Biochemist: The binder covers a mostly helical surface of GTP pyrophosphokinase from Roseibacillus persicicus, where leucines and isoleucines lie among arginines.

The target is: MNEMEREALVKLAEEIATKAHDGQFRRGGIIPYIEHPRAVVERVAGDHEAEVVAWLHDVIEDTSESAESLIEAGVPEYLVAEVVLLTKTREAVYDQYLERIAASPIACRVKIADMLSNLADHPTRKQIRKYARGLLRLTRDSS

The starting minibinder is: GDDVDEEEGASEESKALYFILKLIEKLENSEDEDDQELAEILKELYEEIMAKGRKHKSIILEVFRIIVEENPDAKAEMKAILEEEQ

In silico complex, binder last:
Amino acid sequence: MNEMEREALVKLAEEIATKAHDGQFRRGGIIPYIEHPRAVVERVAGDHEAEVVAWLHDVIEDTSESAESLIEAGVPEYLVAEVVLLTKTREAVYDQYLERIAASPIACRVKIADMLSNLADHPTRKQIRKYARGLLRLTRDSS
Amino acid sequence: GDDVDEEEGASEESKALYFILKLIEKLENSEDEDDQELAEILKELYEEIMAKGRKHKSIILEVFRIIVEENPDAKAEMKAILEEEQ
């Protein structure tokens, strides 16, 4: 894949996420939700696969998008699989969810960026404990 | 600059570790239970930085930096420590 094709794919992911999160907000309705995926993408800048997955990492969890709709929109199936890994279900045990993510280099990089982004956005004391321990978990498995 | 990264990285790590220890000392002696819990998390981060063979030290150091930046009391303490260490 050449540079222009990589840039076009990242742009496609941005457009999908922007449309899917339209009208969603965080921090009590002040900040458009798209600013969270944007912050995560910035932390993985230079890695087009991680950028695509970072743009899309919440669209299955938080919107009407599905794995099938992302494939139909032109997102490569192997990257959609990474978005699925990052999608937490109600039945998921958090430690098992993180264990599956840790086994994938792309999903792990995006989840680390996701947790760092959440820590950098006025976290509560409970969020600090959650994300710091999650990050310790994800970085420990690579040794 | 390829030759500078490893030497500068080691110097940056040593400075960060010193500040982590100083911050832990101040927070664990605080009367505020939330500060004591933060000190506990910083101790866990410190142990992970010191673990042999750890490949993600830069990420753990960034976690520490972000926690300090997003906690006004911790940020003020780090600024004071940095000014005294000239």

Structural biologist: It meets that surface with its second and third helices. All structures and binding effects here are computed estimates that experiments would have to confirm. Each round mutates the parent, the best binder so far, and is compared with it.

Biochemist: Take I to Y at position 41, in helix 2, where isoleucine rests against target R129. Is that better, worse or a tie?

Structural biologist: Worse, by prediction. The binder has no reliable placement, so contacts cannot explain it, though the ring may be too bulky here.

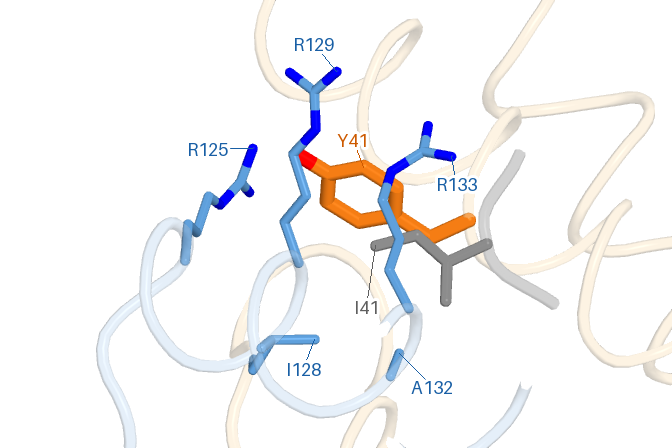
I to Y at position 41 near target R129 and A132, with the old side chain gray, the new one orange and target residues blue. In every panel, a dashed line is a polar contact in that particular model; the description keeps to bonds found in a majority of the models.

Biochemist: With I to K at position 41 and I to A at position 67, would binding suffer? I41 touches target R129, and I67, in helix 3, touches target I128.

Structural biologist: Yes, predicted binding suffers greatly, and the pose is uncertain. Lysine may repel the arginine while alanine removes hydrophobic bulk, but their effects cannot be separated.

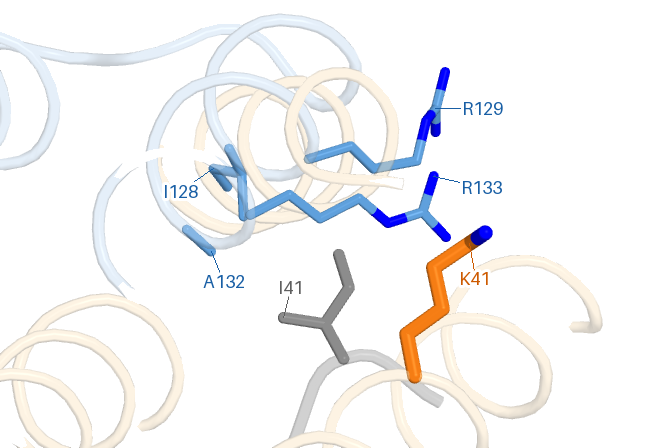
I to K at position 41, laid onto the parent's pose, near target R129 and R133.

Biochemist: In helix 3, I66 lies against target L119 and A120. Does I to T at position 66 make the binder less sticky?

Structural biologist: No, it is predicted to be stickier. T66 hydrogen bonds to the backbone of target L119 and touches L119, P123 and I128, while binder L38 gains contact with target I128 and R129. The hydroxyl and this resettling plausibly help in this parent. The mutation is carried forward.

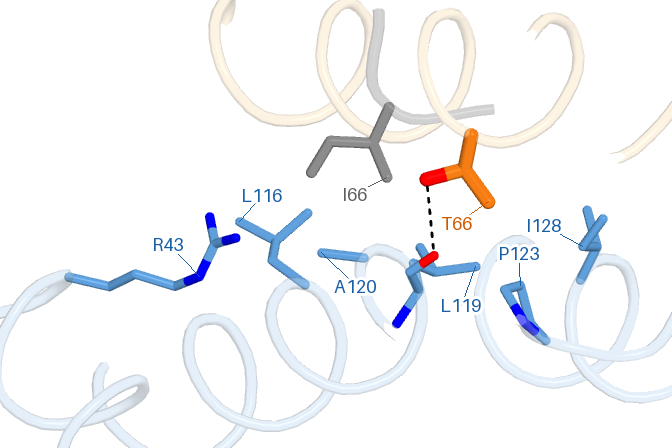
I to T at position 66, with target L119, A120, P123 and I128.

Biochemist: How would you tag L to F at position 38, the helix 2 leucine now against target I128 and R129?

Structural biologist: Far worse in the prediction, with no dependable binding arrangement. A rigid ring may not fit where leucine does.

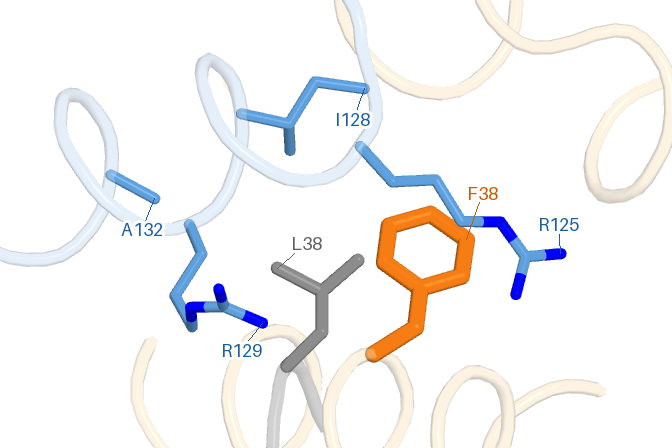
L to F at position 38, with target I128 and R129.

Biochemist: V63, in helix 3, only grazes target L119 and L135. Would V to A at position 63 hurt binding?

Structural biologist: No, modelled binding improves. A63 just brushes target L116 and L135, but binder H56 regains contact with target T139, and binder T66 reaches target A120. A smaller side chain probably lets the helix settle more comfortably. This becomes the parent.

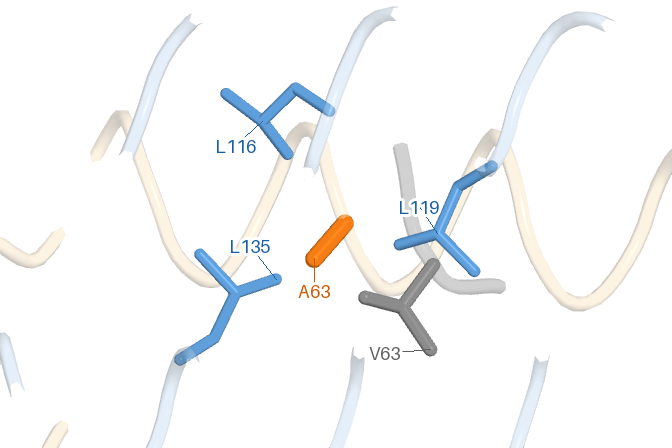
V to A at position 63, with target L116, L119 and L135.

Biochemist: Is stickiness lost with I to E at position 60, where helix 3 meets target T139?

Structural biologist: Yes, much of it, as computed. E60 hydrogen bonds to T139, but binder H56 loses target T139 and S142. The new bond may not repay the cost of partly burying a charge and unsettling its neighbour.

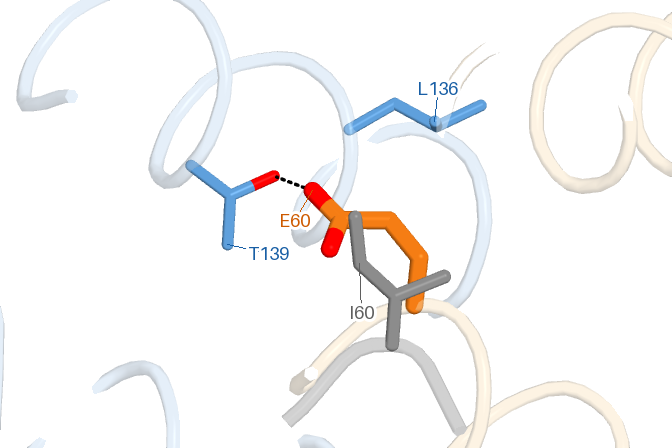
I to E at position 60, with target L136 and T139.

Biochemist: E62, in helix 3, forms a salt bridge with target R43 and leans on L116. What is the verdict on E to K at position 62?

Structural biologist: Predicted to be far worse. K62 keeps no lasting contact with the target. The reversal removes the salt bridge and puts a positive charge near an arginine.

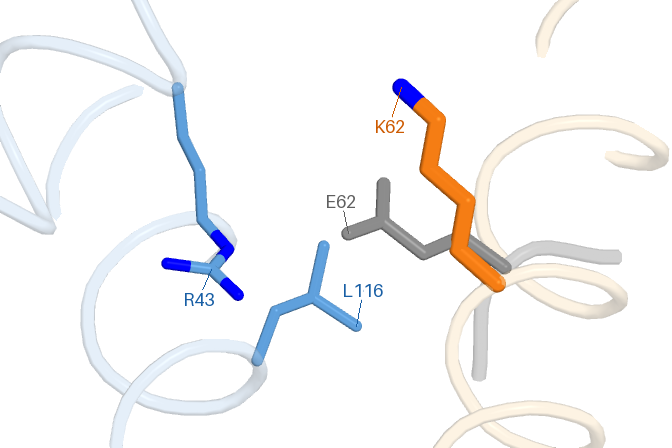
E to K at position 62, with target R43 and L116.

Biochemist: Would binding suffer from I to V at position 41 with I to L at position 60? In this parent, I41 touches target A132 and R133, and I60 touches target T139.

Structural biologist: Yes, severely, the prediction says. V41 moves to target R129 and L60 to target L136, while binder D32 and D34 lose their salt bridges. Even conservative swaps seem able to disturb the fit, though neither can be blamed alone.

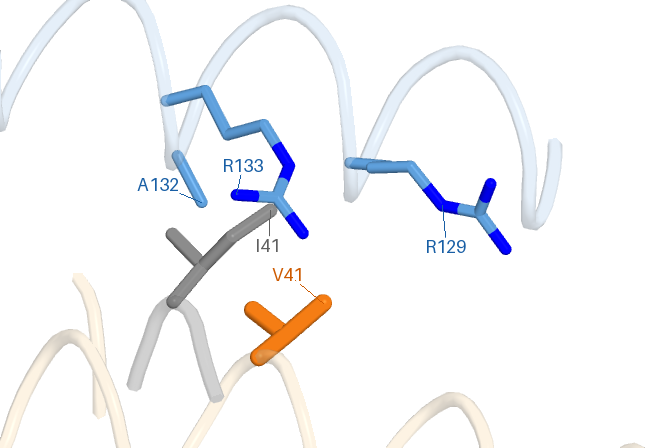
I to V at position 41, with target R129, A132 and R133.

Biochemist: Does E to A at position 62, replacing the partner of target R43 and L116, leave the binder less sticky?

Structural biologist: Yes, it is expected to be much less sticky. A62 hardly reaches L116, and the salt bridge is gone. Since neutral alanine fares badly just as lysine does, the glutamate itself probably matters, beyond any repulsion.

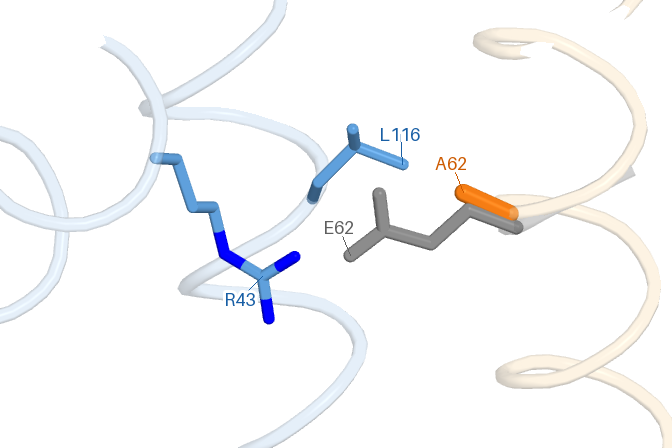
E to A at position 62, with target R43 and L116.

Biochemist: How do you rate E to L at position 44 with E to N at position 70? E44, in helix 2, touches target L136 and pairs with R140; E70, in helix 3, rests on target P123.

Structural biologist: Far worse, as modelled. L44 only skims target R133 and L136, N70 shifts to target A120, and binder D32 and D34 lose their salt bridges. Removing two acids may be costly against so basic a surface, but their shares are unknown.

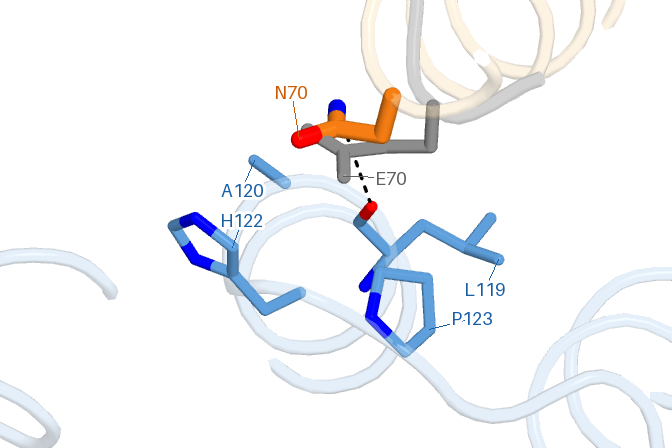
E to N at position 70, with target A120, H122 and P123.

Biochemist: D34, in helix 2, currently forms a salt bridge with target R129. Would D to V at position 34 harm binding?

Structural biologist: Yes, predicted binding drops sharply. The binder shifts, V34 merely grazes target R125, and binder D32 and E37 lose their salt bridges too. In this pose, the aspartate seems to hold a network of charge pairs together.

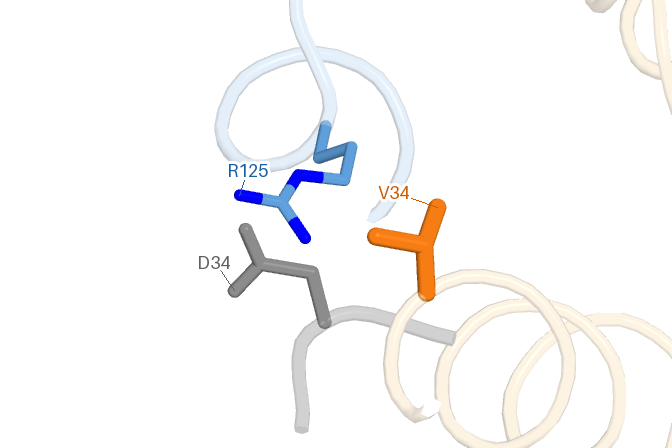
D to V at position 34 near target R125, with the parent laid onto the new pose.

Biochemist: Is the binder less sticky with L to Q at position 38 and H to Q at position 56? L38 contacts target I128 and R129; H56, in helix 3, touches target T139 and hydrogen bonds to S142.

Structural biologist: Yes, far less in the prediction, and no trustworthy pose emerges. Losing either the hydrophobic leucine or the histidine ring could be responsible.

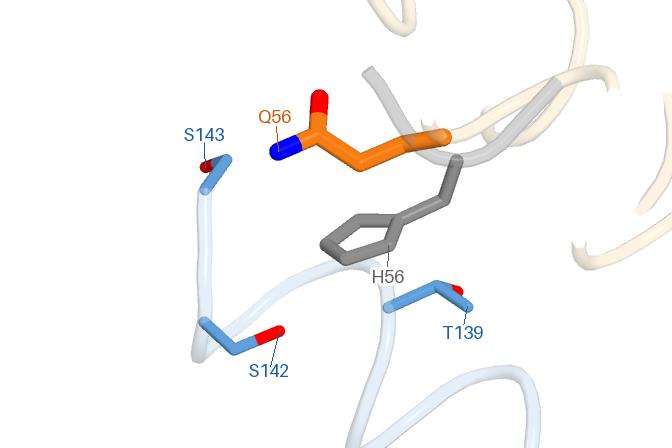
H to Q at position 56, laid onto the parent's pose, near target T139 and S142.

Biochemist: Which tag suits H to G at position 56 with I to T at position 59? H56 holds target T139 and S142, and I59, one turn along, lies against target I112.

Structural biologist: Far worse, computationally, with the placement again unresolved. Glycine removes a side chain and can loosen a helix, while threonine offers less hydrophobic surface. Either or both may matter.

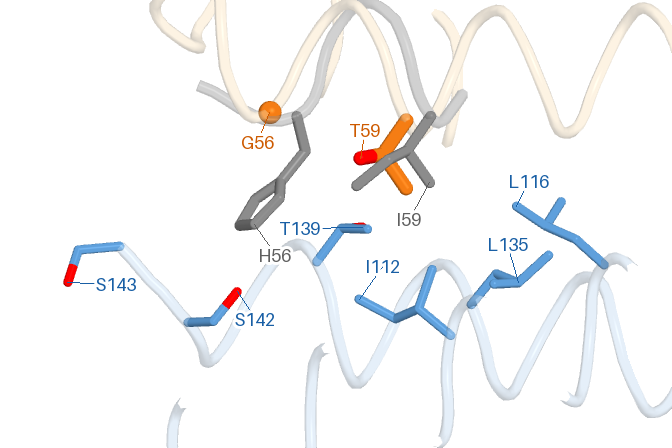
H to G at position 56 and I to T at position 59, with target I112, T139 and S142.

Biochemist: L45, in helix 2, sits against target A132 and L136. Would binding suffer with L to I at position 45?

Structural biologist: Yes, modelled binding suffers badly. I45 keeps L136 but loses A132, and binder L38 leaves target I128 and R129. Branching closer to the backbone probably changes how the helix lies.

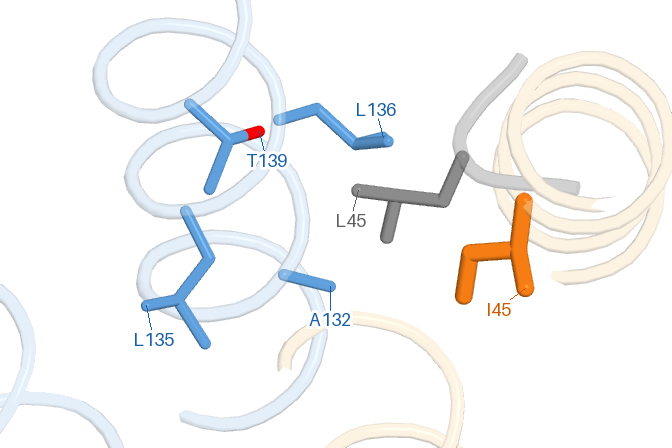
L to I at position 45, with target A132 and L136.

Biochemist: Does stickiness fall with G to S at position 53 and T to I at position 66? G53, in the loop before helix 3, has no persistent target contact; T66 touches target L119 and A120.

Structural biologist: No, the binder is predicted to be much stickier. S53 hydrogen bonds to target D141 through both backbone and side chain, and I66 covers target L116, L119 and A120. The pose shifts, bringing binder I41 onto target I128 and R129. Threonine won earlier at 66, so the preference there may depend on context, or serine may supply the gain. Both mutations are carried forward.

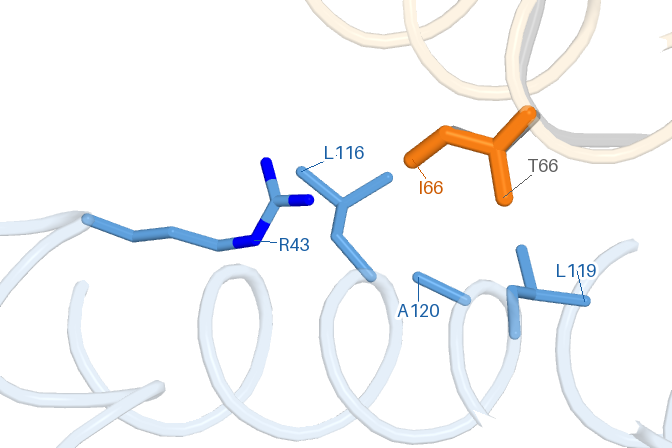
T to I at position 66, with target L116, L119 and A120.

Biochemist: In this parent, D34 pairs with target R125. Is D to V at position 34 better, worse or a tie here?

Structural biologist: About a tie, by prediction, so the parent stays. V34 lies against R125. Unlike before, the pose holds, suggesting that this arrangement depends less on the aspartate.

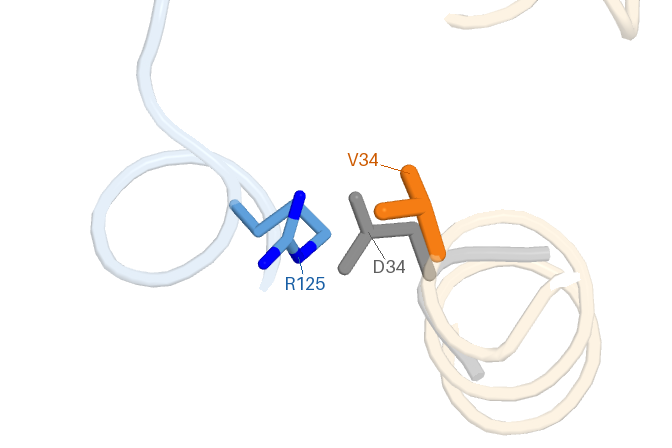
D to V at position 34, with target R125.

Biochemist: Would A to L at position 63 with I to A at position 66 weaken binding? A63 lightly touches target L116, L119 and L135, while I66 covers target L116, L119 and A120.

Structural biologist: Yes, predicted binding is far weaker. L63 reaches target L119, A132 and L135, and A66 touches target L119 and I128, but the binder shifts and its I41 leaves target I128 and R129. Leucine may wedge the helix out of place, although the loss of bulk at 66 could equally contribute.

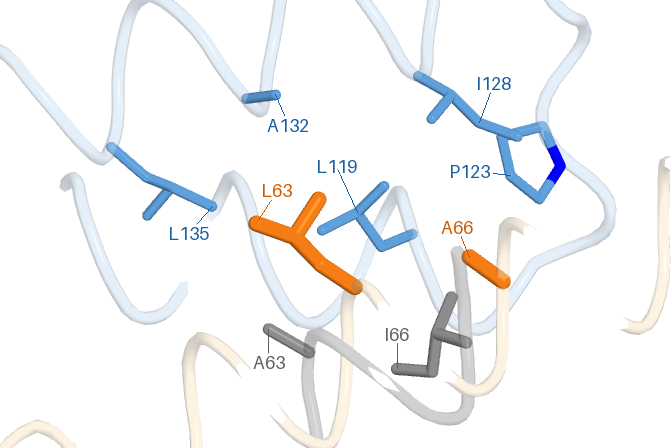
A to L at position 63 and I to A at position 66 near target L119 and L135, with the parent laid onto the new pose.

Biochemist: E37, in helix 2, touches target R125 and forms a salt bridge with R129. Does E to W at position 37 reduce stickiness?

Structural biologist: No, it is expected to be about equally sticky. W37 spreads over target R125, I128 and R129, while binder I41 loses I128. The ring's contacts may roughly offset what is lost, and the parent stays.

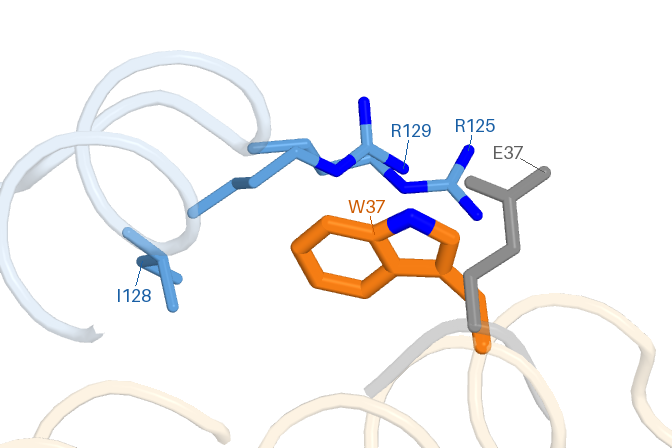
E to W at position 37, with target R125, I128 and R129.

Biochemist: Which design is best overall?

Structural biologist: The one with G to S at position 53 and V to A at position 63, and isoleucine restored at 66. It is predicted to bind far better than the start, with a confidently modelled interface.

Its sequence is: GDDVDEEEGASEESKALYFILKLIEKLENSEDEDDQELAEILKELYEEIMAKSRKHKSIILEAFRIIVEENPDAKAEMKAILEEEQ

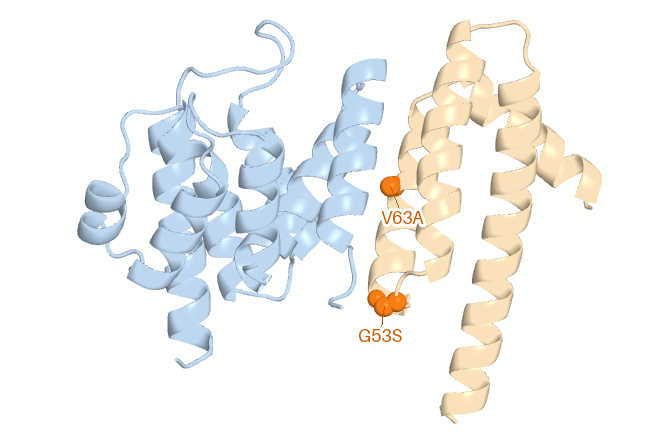
The whole final complex, with the target pale blue, the binder pale orange and side chains that differ from the start as orange spheres.

Biochemist: So what does this target want from a binder?

Structural biologist: The predictions favor a hydrophobic core edged with acids. Binder I41, L45, I59, I60, I66 and I67 cover the target's I112, L116, L119, I128 and L136 and their neighbours, with leucine at 38 and small alanine at 63. Glutamate at 62, facing target R43, is the best supported charge pair. Binder D34, E37 and E44 meet other arginines, though 34 and 37 each tolerate a hydrophobic replacement in the final pose. Binder S53 and H56 supply hydrogen bonds around target T139 and D141, although neither is tested alone.

The predictions argue against aromatic rings at 38 or 41, isoleucine at 45, an acid at 60, and losing the acid at 62. Preferences at 34, and possibly 66, depend on the parent, so they need rechecking whenever the pose moves.